User: The target is an HMA domain-containing protein from Tumebacillus.

Target sequence: MATGKFILQGMKGEDDAKRVDETLRGVWGIQDVNLHVEKAEVNFRYDERAASYQDLKQALIDQGFGVVEGRMSDGQRL

Starting antibody Fv: VH: EVKLVESGPELKKPGETVKISCKASGFTFTDYVMNWVKQAPGKGLKWMGWIDAENGQTTYADDFKGRFAFSLETSASTAYLQINNLKNEDTATYFCARAEEPLSAMDYWGQGTTLTVSS VL: DIVMTQAPATLSVTPGDRVSLSCRASQSVLMRLYWYQQKSHESPRLLLKYADESISGIPSRFSGSGSGSDFTLTINSVEPEDVGMYYCQNDFDIPPTFGGGTKLEIK

The predicted pose of the binder on its target:
């Protein structure tokens, strides 16, 4: 299991939030998606044996979002 | 105890080069992103770009692509701003400012380095 | 680039006044809005993040409100040491941009 965070450019509201959520949950190996709509951020967990961080990023890029790679701030970065 | 200490004031002529340093202490340098911000005399703040101390990746604002270069000396917990081929409009105070990640609040700032470019 | 417009340009107040500083974005930035204070001859200081989140060590008289494209910094009871420039900044897109600032002064 791995974790990640994206900061999303072009996410303007709840319709875009739904698209982000559906896109990530459609990737084989995704486990959890936690979307912070008012901050345009998404945290997620995934099985790195099934999908890569780059696969998840590319899935969102393919939907027309800009993606900036964030950092998990909860102390899981040790 | 988080501190960012910038190098001292610079007086330069057009066409010269300057290298401004920003020395960090009180935190793990490689966990953070260093922003550079310009403030021309009597003017507001203008974001120049960042360098990610974790991986060395840089992003420059369009107006600062070319003559401006960000770099790191990780062993010294120091970020650098180099400005080549100085112009009169480069006269400004230059701040380094720390952020936890790309696109986040700039929570600690250096004291600023005043650069004067004059014939 | 997202244009941040601050009003008023200068605000002259009496200590103890409750004051509000306006920041408007040219498009929605959601809650990706930050406030900074810059006193004369000093570097900026972060006051609030994500429009309304408090920062440890910042006096509680500073508060923020708004979302989307309209934001307000409120100083509940102005102190003489609050004199200076106040800037809003978004990072919804690259480049992050600052407003032109509001100068707070004592009359």
């Amino acid at each position: 299991m791995a974790t990640g965070k994206f900061i999303l450019q072009g996410m303007k509201g709840e319709d875009d939030a739904k698209r982000v959520d559906e896109t990530l949950r459609g990737v084989w190996g995704i486990q959890d998606v936690n979307l912070h709509v008012e901050k345009a951020e998404v945290n997620f967990r995934y099985d790195e044996r099934a999908a890569s961080y780059q696969d998840l990023k590319q899935a969102l890029i393919d939907q027309g979002f800009g993606v900036v790679e964030g950092r998990m701030s909860d102390g899981q970065r040790l | 105890e988080v501190k960012l200490v910038e190098s001292g004031p610079e007086l330069k002529k057009p066409g010269e080069t300057v290298k401004i340093s920003c020395k960090a202490s009180g935190f793990t340098f490689t966990d953070y992103v260093m922003n550079w911000v310009k403030q021309a005399p009597g003017k507001g703040l203008k974001w120049m770009g960042w360098i990610d101390a974790e991986n060395g990746q840089t992003t420059y604002a369009d107006d600062f692509k070319g003559r401006f270069a960000f770099s790191l000396e990780t062993s010294a917990s120091t970020a650098y701003l180099q400005i080549n081929n100085l112009k009169n409009e480069d006269t400004a105070t230059y701040f380094c400012a720390r952020a936890e990640e790309p696109l986040s609040a700039m929570d600690y700032w250096g004291q600023g380095t005043t650069l004067t470019v004059s014939s | 680039d997202i244009v941040m417009t601050q009003a008023p340009a200068t605000l002259s107040v009496t200590p103890g006044d409750r004051v509000s500083l306006s920041c408007r974005a040219s498009q929605s930035v959601l809650m990706r809005l930050y406030w900074y204070q810059q006193k004369s001859h000093e570097s900026p200081r972060l006051l609030l993040k994500y429009a309304d989140e408090s920062i440890s060590g910042i006096p509680s008289r500073f508060s923020g409100s708004g979302s989307g494209s309209d934001f307000t910094l409120t100083i509940n009871s102005v102190e003489p040491e609050d004199v200076g420039m106040y800037y809003c900044q978004n990072d919804f897109d690259i480049p992050p941009t600052f407003g032109g600032g509001t100068k707070l002064e004592i009359k």

Expert: Every structure and effect described here is predicted, and none rests on a binding measurement.

User: Numbering each chain sequentially, with target residues unprefixed, what happens with H:glutamate 54 to arginine, H:glutamate 100 to arginine and L:tyrosine 50 to threonine?

Expert: H:Glu54 forms a salt bridge with Arg71, which H:Glu100 grazes. L:Tyr50 lies against Lys39 and hydrogen-bonds to Glu41. The modelled interaction gets much weaker, with no reliable binding position. Two new positive charges near Arg71 may repel it.

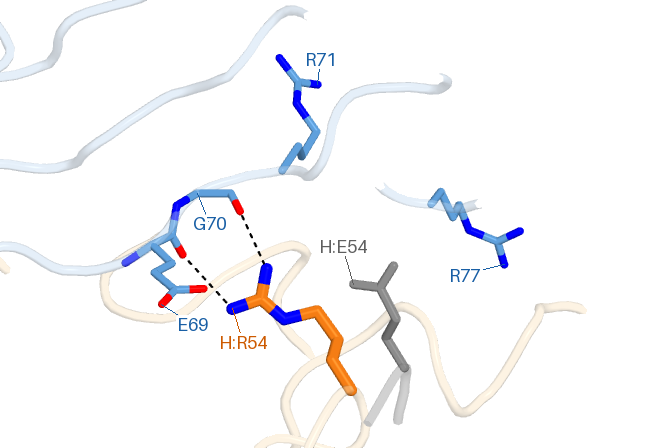
H:glutamate 54 to arginine near Arg71 and Arg77, with old side chains gray, new ones orange and target residues blue. Dashes in these pictures mark polar contacts in a single prediction; a bond that most other predictions lack is treated as absent in the text.

User: What about H:aspartate 31 to asparagine, H:proline 102 to isoleucine and L:tyrosine 50 to glutamate?

Expert: H:Asp31 skims Arg71, H:Pro102 rests on Val68, and L:Tyr50 meets Lys39 and Glu41. This mutant's modelled interaction is far weaker, and its placement uncertain. Losing proline may loosen the loop, and L:Glu50 could repel Glu41.

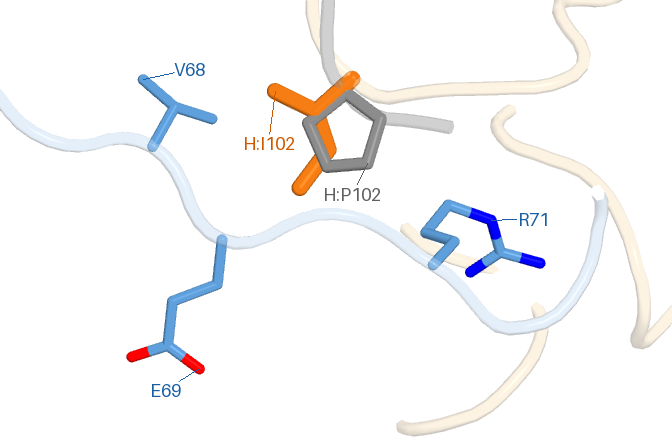
H:proline 102 to isoleucine beside Val68 and Glu69.

User: And H:aspartate 31 to tryptophan, H:aspartate 52 to tyrosine and H:glutamate 100 to glutamine?

Expert: All three acids adjoin Arg71, but only H:Asp52 forms a salt bridge. The modelled interaction weakens. H:Trp31 leans on Asp74, H:Tyr52 on Arg71 and H:Gln100 on Ser73, which probably cannot repay the lost charge pair.

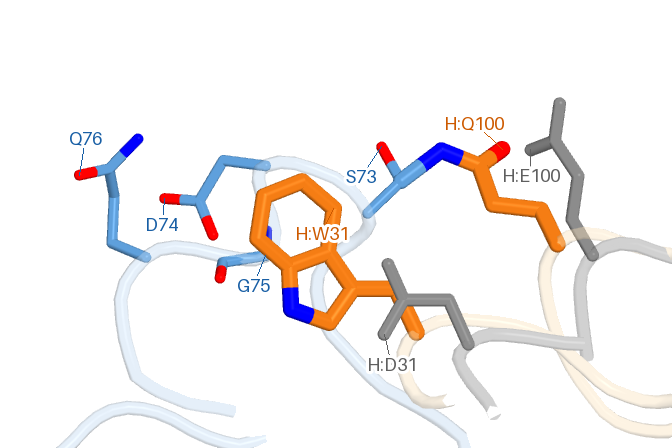
H:glutamate 100 to glutamine and H:aspartate 31 to tryptophan near Ser73 and Asp74.

User: How do H:glutamate 100 to serine, H:glutamate 101 to aspartate and H:proline 102 to methionine fare?

Expert: In this CDR-H3 stretch, H:Glu100 brushes Arg71 and Ser73, and H:Pro102 touches Val68. H:Glu101 pairs with Lys5, contacts Ile7 and bonds to Arg71's backbone, but sits near the like-charged Glu41. Together they weaken the modelled interaction. H:Asp101 keeps both polar links, but H:Met102 shifts to Gly70 and H:Glu54 stops packing against Arg71, possibly reflecting a poorer fit.

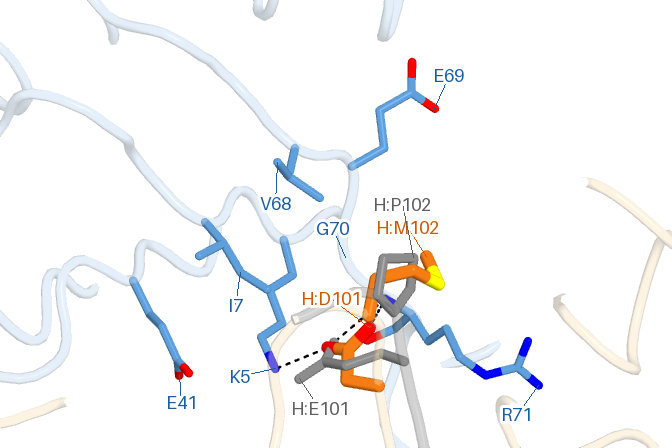
H:glutamate 101 to aspartate and H:proline 102 to methionine near Lys5, Val68 and Gly70.

User: What of H:glutamate 54 to tryptophan, H:glutamate 100 to tryptophan and L:tyrosine 50 to phenylalanine?

Expert: These give up a salt bridge to Arg71, light contact with Arg71 and Ser73, and a hydrogen bond to Glu41, respectively. The modelled interaction gets stronger, and this becomes the working design. H:Trp54 reaches Arg77, H:Trp100 lies against Arg71, and L:Phe50 stays on Lys39. The backbones of H:Trp100 and H:Asp31 now bond to Arg71. Broad rings plausibly suit these long, basic side chains.

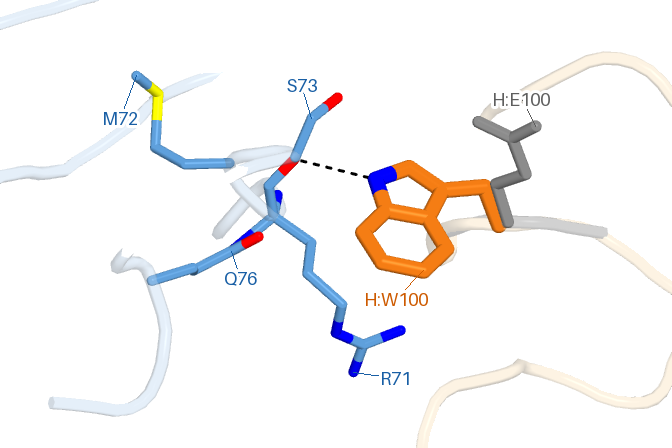
H:glutamate 100 to tryptophan beside Arg71, Met72 and Ser73.

User: What follows from H:aspartate 31 to glutamate, H:glutamate 101 to aspartate and L:phenylalanine 92 to arginine?

Expert: H:Asp31 holds Arg71 through its backbone, H:Glu101 pairs with Lys5 near Glu41, and L:Phe92 only skims Gln9 to Met11. A stronger modelled interaction makes this the working design. H:Glu31 keeps the backbone bond, and L:Arg92 hydrogen-bonds to the backbones of Leu8 and Met11. The shorter H:Asp101 retains Lys5 while avoiding Glu41. Either may help, though aspartate 101 also appeared in a weaker mutant.

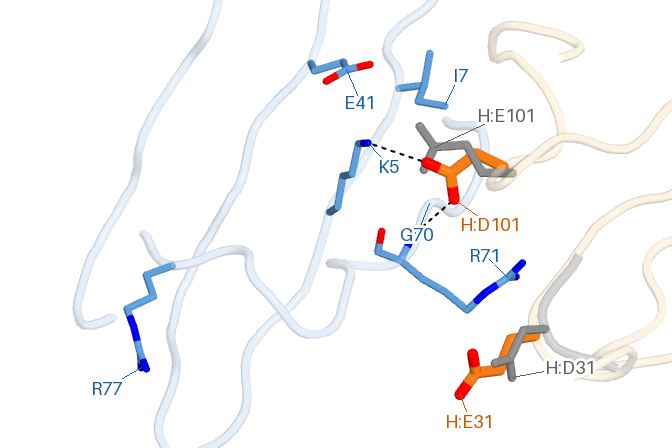
H:glutamate 101 to aspartate and H:aspartate 31 to glutamate near Lys5, Glu41 and Arg71.

User: How about H:tyrosine 32 to phenylalanine, H:aspartate 52 to glutamate and L:arginine 92 to lysine?

Expert: H:Tyr32 grazes Arg71, H:Asp52 pairs with it, and L:Arg92 bonds to Leu8 and Met11. The modelled interaction gets weaker. H:Phe32 changes little, H:Glu52 makes no lasting contact, and L:Lys92 bonds only to Gln9, through its own backbone. Keeping the charge seems insufficient when length or shape changes.

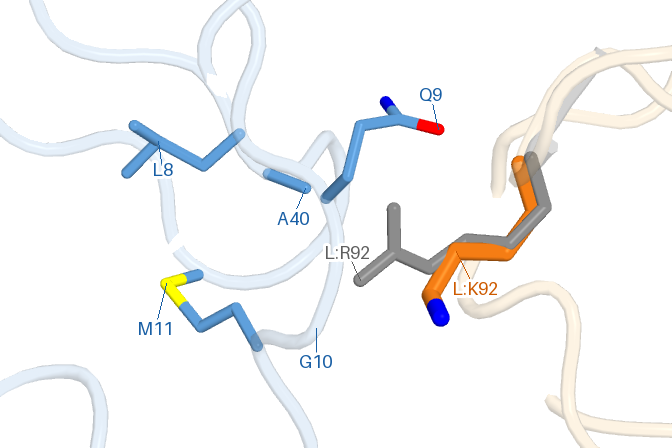
L:arginine 92 to lysine beside Leu8, Gln9 and Met11.

User: And H:aspartate 101 to glutamate, L:arginine 92 to proline and L:isoleucine 94 to valine?

Expert: H:Asp101 pairs with Lys5, L:Arg92 bonds to two backbone sites, and L:Ile94 brushes Gln9 and Val68. Here the modelled interaction weakens sharply. L:Val94 only grazes Gln9. The likely costs are that H:Glu101 again approaches Glu41 and that proline cannot donate hydrogen bonds.

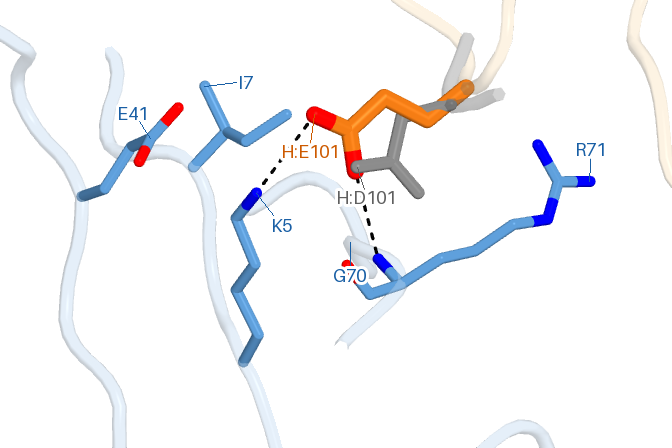
H:aspartate 101 to glutamate near Lys5 and Glu41.

User: What do H:tyrosine 32 to histidine, H:aspartate 101 to glycine and L:methionine 31 to isoleucine do?

Expert: H:Tyr32 skims Arg71, H:Asp101 links Lys5 and Arg71, and L:Met31 meets Glu38 backbone to backbone. They leave the modelled interaction weaker. H:His32 and L:Ile31 preserve those contacts, but H:Gly101 loses its links, and H:Trp100 slips off Arg71 and Met72. The aspartate may steady its neighbour too.

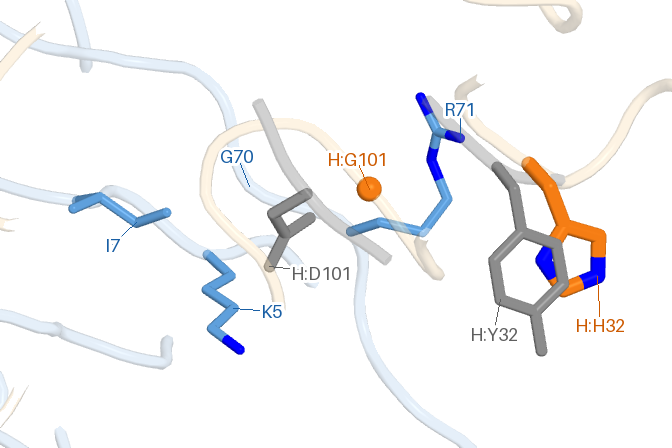
H:aspartate 101 to glycine and H:tyrosine 32 to histidine near Lys5 and Arg71.

User: What about L:methionine 31 to leucine, L:phenylalanine 50 to tyrosine and L:arginine 92 to phenylalanine?

Expert: The current residues engage Glu38, Lys39 and the Leu8 and Met11 backbones, respectively. The result is a weaker modelled interaction. L:Leu31 keeps Glu38 and L:Tyr50 regains the Glu41 bond, but L:Phe92 cannot replace arginine's hydrogen bonds, the likeliest loss.

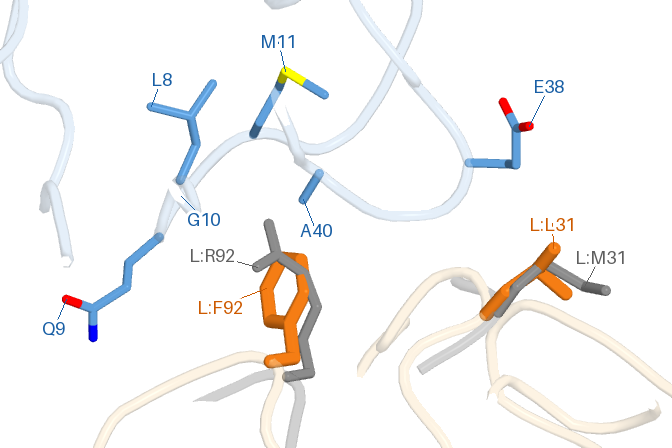
L:arginine 92 to phenylalanine and L:methionine 31 to leucine near Leu8, Met11 and Glu38.

User: And H:valine 33 to aspartate, H:aspartate 101 to threonine and L:arginine 92 to asparagine?

Expert: H:Val33 grazes Arg71, H:Asp101 pairs with Lys5, and L:Arg92 holds Leu8 and Met11. The modelled interaction becomes far weaker, leaving no dependable arrangement. Disturbing anchors on both chains together may be responsible.

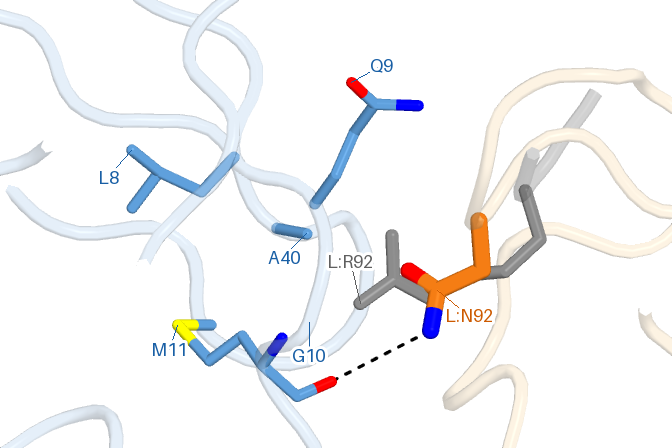
L:arginine 92 to asparagine near Leu8 and Met11.

User: What if L:arginine 92 to asparagine comes with H:tryptophan 54 to glycine and H:tryptophan 100 to valine?

Expert: L:Arg92 bonds to Leu8 and Met11. Both tryptophans cover Arg71, and H:Trp100 also reaches Met72 and Ser73. The modelled interaction weakens. L:Asn92 bonds to the Gly10 and Met11 backbones, but H:Gly54 and H:Val100 hardly reach Arg71, suggesting that the lost bulk matters.

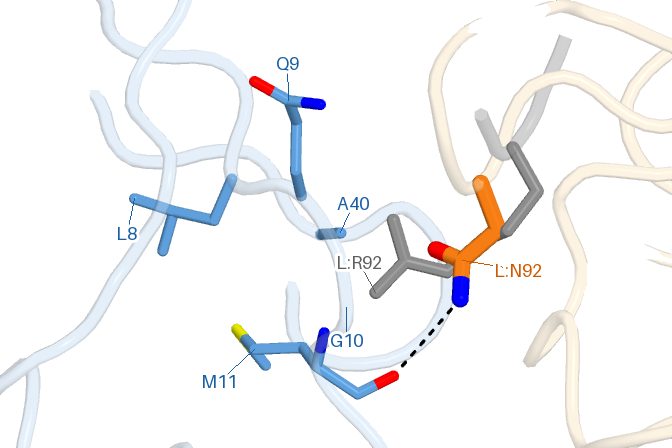
L:arginine 92 to asparagine beside Gly10 and Met11.

User: How do H:serine 104 to alanine, H:alanine 105 to proline and L:aspartate 93 to glutamine fare?

Expert: Neither heavy-chain residue has a lasting target contact, and L:Asp93 just brushes Gln9. The modelled interaction strengthens, so this mutant becomes the working design. The new residues add no contacts, and H:Trp100 loses some with Arg71 and Ser73. Contacts do not explain the gain, though proline might stiffen CDR-H3.

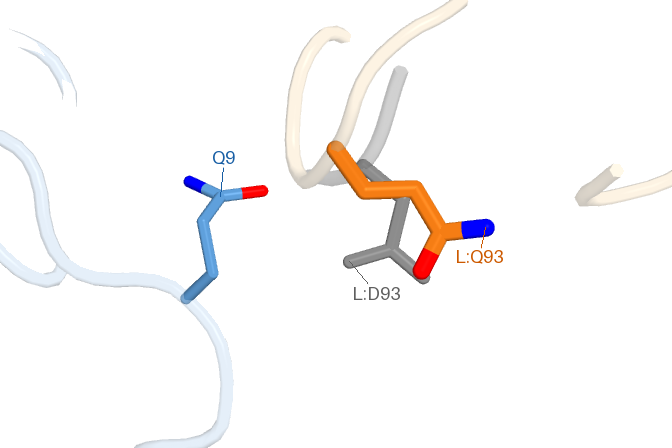
L:aspartate 93 to glutamine beside Gln9.

User: What about H:tyrosine 32 to arginine, L:leucine 30 to valine and L:phenylalanine 50 to leucine?

Expert: H:Tyr32 now rests on Met72, L:Leu30 on Glu38 and Ala40, and L:Phe50 on Lys39. The modelled interaction gets much weaker. L:Leu50 keeps Lys39, but H:Arg32 loses contact and L:Val30 trades Ala40 for Lys39. H:Pro102 also leaves Val68 and L:Glu53 loses its Lys39 salt bridge, suggesting a shifted interface.

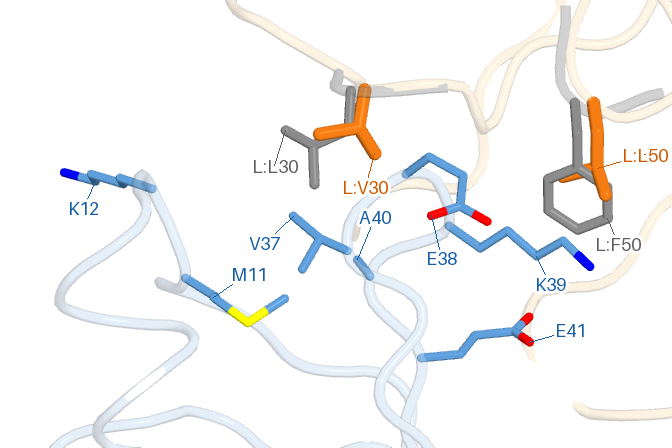
L:leucine 30 to valine and L:phenylalanine 50 to leucine near Glu38, Lys39 and Ala40.

User: And H:tryptophan 54 to glutamate, H:tryptophan 100 to glutamate and L:phenylalanine 50 to tyrosine?

Expert: H:Trp54 covers Arg71, H:Trp100 spans Met72, Asp74 and Gly75, and L:Phe50 touches Lys39. Restoring the starting residues greatly weakens the modelled interaction. Both glutamates bond to Arg71 and L:Tyr50 keeps Lys39, yet this apparently cannot replace the tryptophans' packing.

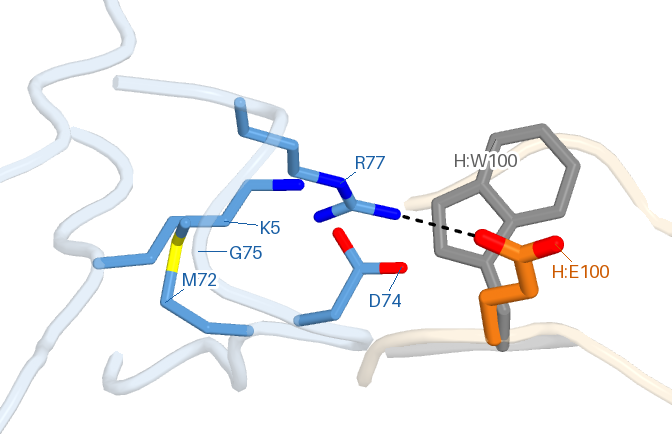
H:tryptophan 100 to glutamate near Met72, Asp74 and Gly75.

User: What happens with H:tyrosine 32 to glutamate, H:leucine 103 to serine and L:arginine 32 to phenylalanine?

Expert: H:Tyr32 touches Met72, and H:Leu103 covers Ile7 and Val68. L:Arg32 pairs with Glu41 and bonds to Lys39's backbone. The modelled interaction is much weaker, with no trustworthy placement. Serine probably leaves the hydrophobic patch uncovered, and phenylalanine cannot make arginine's polar links.

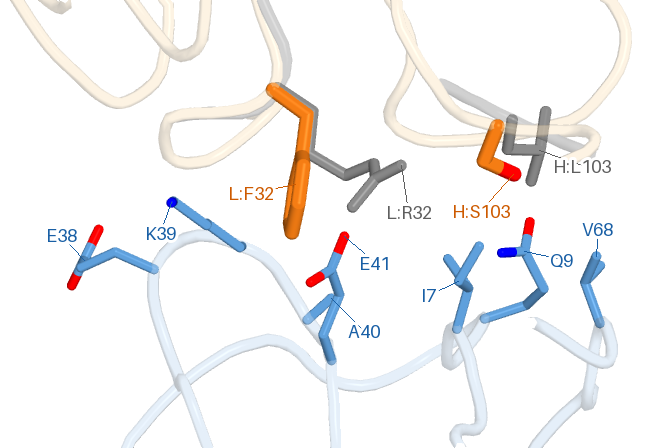
L:arginine 32 to phenylalanine and H:leucine 103 to serine, overlaid on the working design's pose, near Ile7, Glu41 and Val68.

User: What of H:proline 102 to valine, L:arginine 32 to valine and L:isoleucine 94 to valine?

Expert: H:Pro102 sits on Val68, L:Arg32 grips Lys39 and Glu41, and L:Ile94 skims Gln9 and Val68. Again the modelled interaction weakens greatly, and no position is convincing. Valine supplies neither proline's rigidity nor arginine's charge, and either could matter.

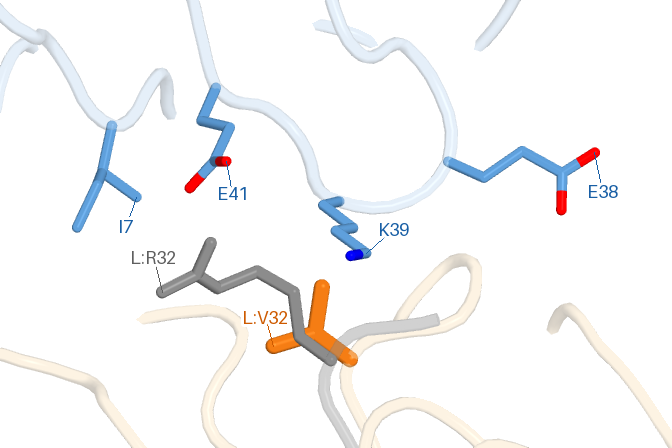
L:arginine 32 to valine near Lys39 and Glu41.

User: And H:aspartate 52 to glutamate, L:arginine 32 to glutamate and L:glutamate 53 to valine?

Expert: These residues form salt bridges with Arg71, Glu41 and Lys39, respectively. The modelled interaction ends up far weaker, without a reliable arrangement. All three pairings are put at risk, and L:Glu32 would probably repel Glu41.

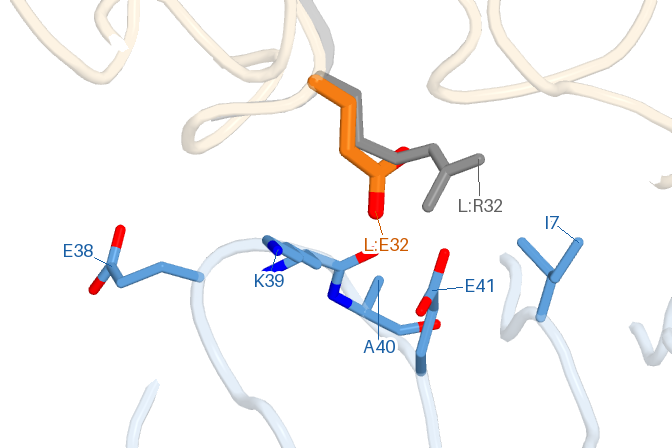
L:arginine 32 to glutamate, overlaid on the working design's pose, near Lys39 and Glu41.

User: Which design is best overall, and what does this target want?

Expert: The best is the working design: VH: EVKLVESGPELKKPGETVKISCKASGFTFTEYVMNWVKQAPGKGLKWMGWIDAWNGQTTYADDFKGRFAFSLETSASTAYLQINNLKNEDTATYFCARAWDPLAPMDYWGQGTTLTVSS VL: DIVMTQAPATLSVTPGDRVSLSCRASQSVLMRLYWYQQKSHESPRLLLKFADESISGIPSRFSGSGSGSDFTLTINSVEPEDVGMYYCQNDRQIPPTFGGGTKLEIK

Its modelled interaction is much stronger than at the start, and its interface is confidently predicted. It carries H:Glu31, H:Trp54, H:Trp100, H:Asp101, H:Ala104, H:Pro105, L:Phe50, L:Arg92 and L:Gln93.

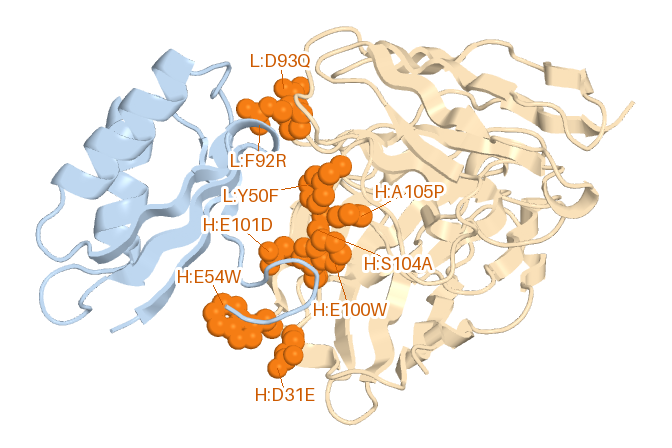
The final complex, with target pale blue, binder pale orange and side chains that differ from the start as orange spheres.

Replacements always came in threes, so individual credit is inferred. The predictions favor short acids at H:52 for Arg71 and at H:101 for Lys5. They favor aromatic packing from H:Trp54 on Arg71, H:Trp100 and H:Tyr32 on Met72, and L:Phe50 on Lys39. Nonpolar H:Pro102 and H:Leu103 cover the Val68 and Ile7 patch, while L:Leu30 and L:Met31 lie along Glu38. L:Arg32 pairs with Glu41, L:Glu53 with Lys39, and L:Arg92 bonds to the Leu8 and Met11 backbones.

The predictions argue against acids reaching toward Glu41, added positive charge near Arg71, shrinking the tryptophans, and replacing H:Asp52, H:Pro102 or either light-chain arginine.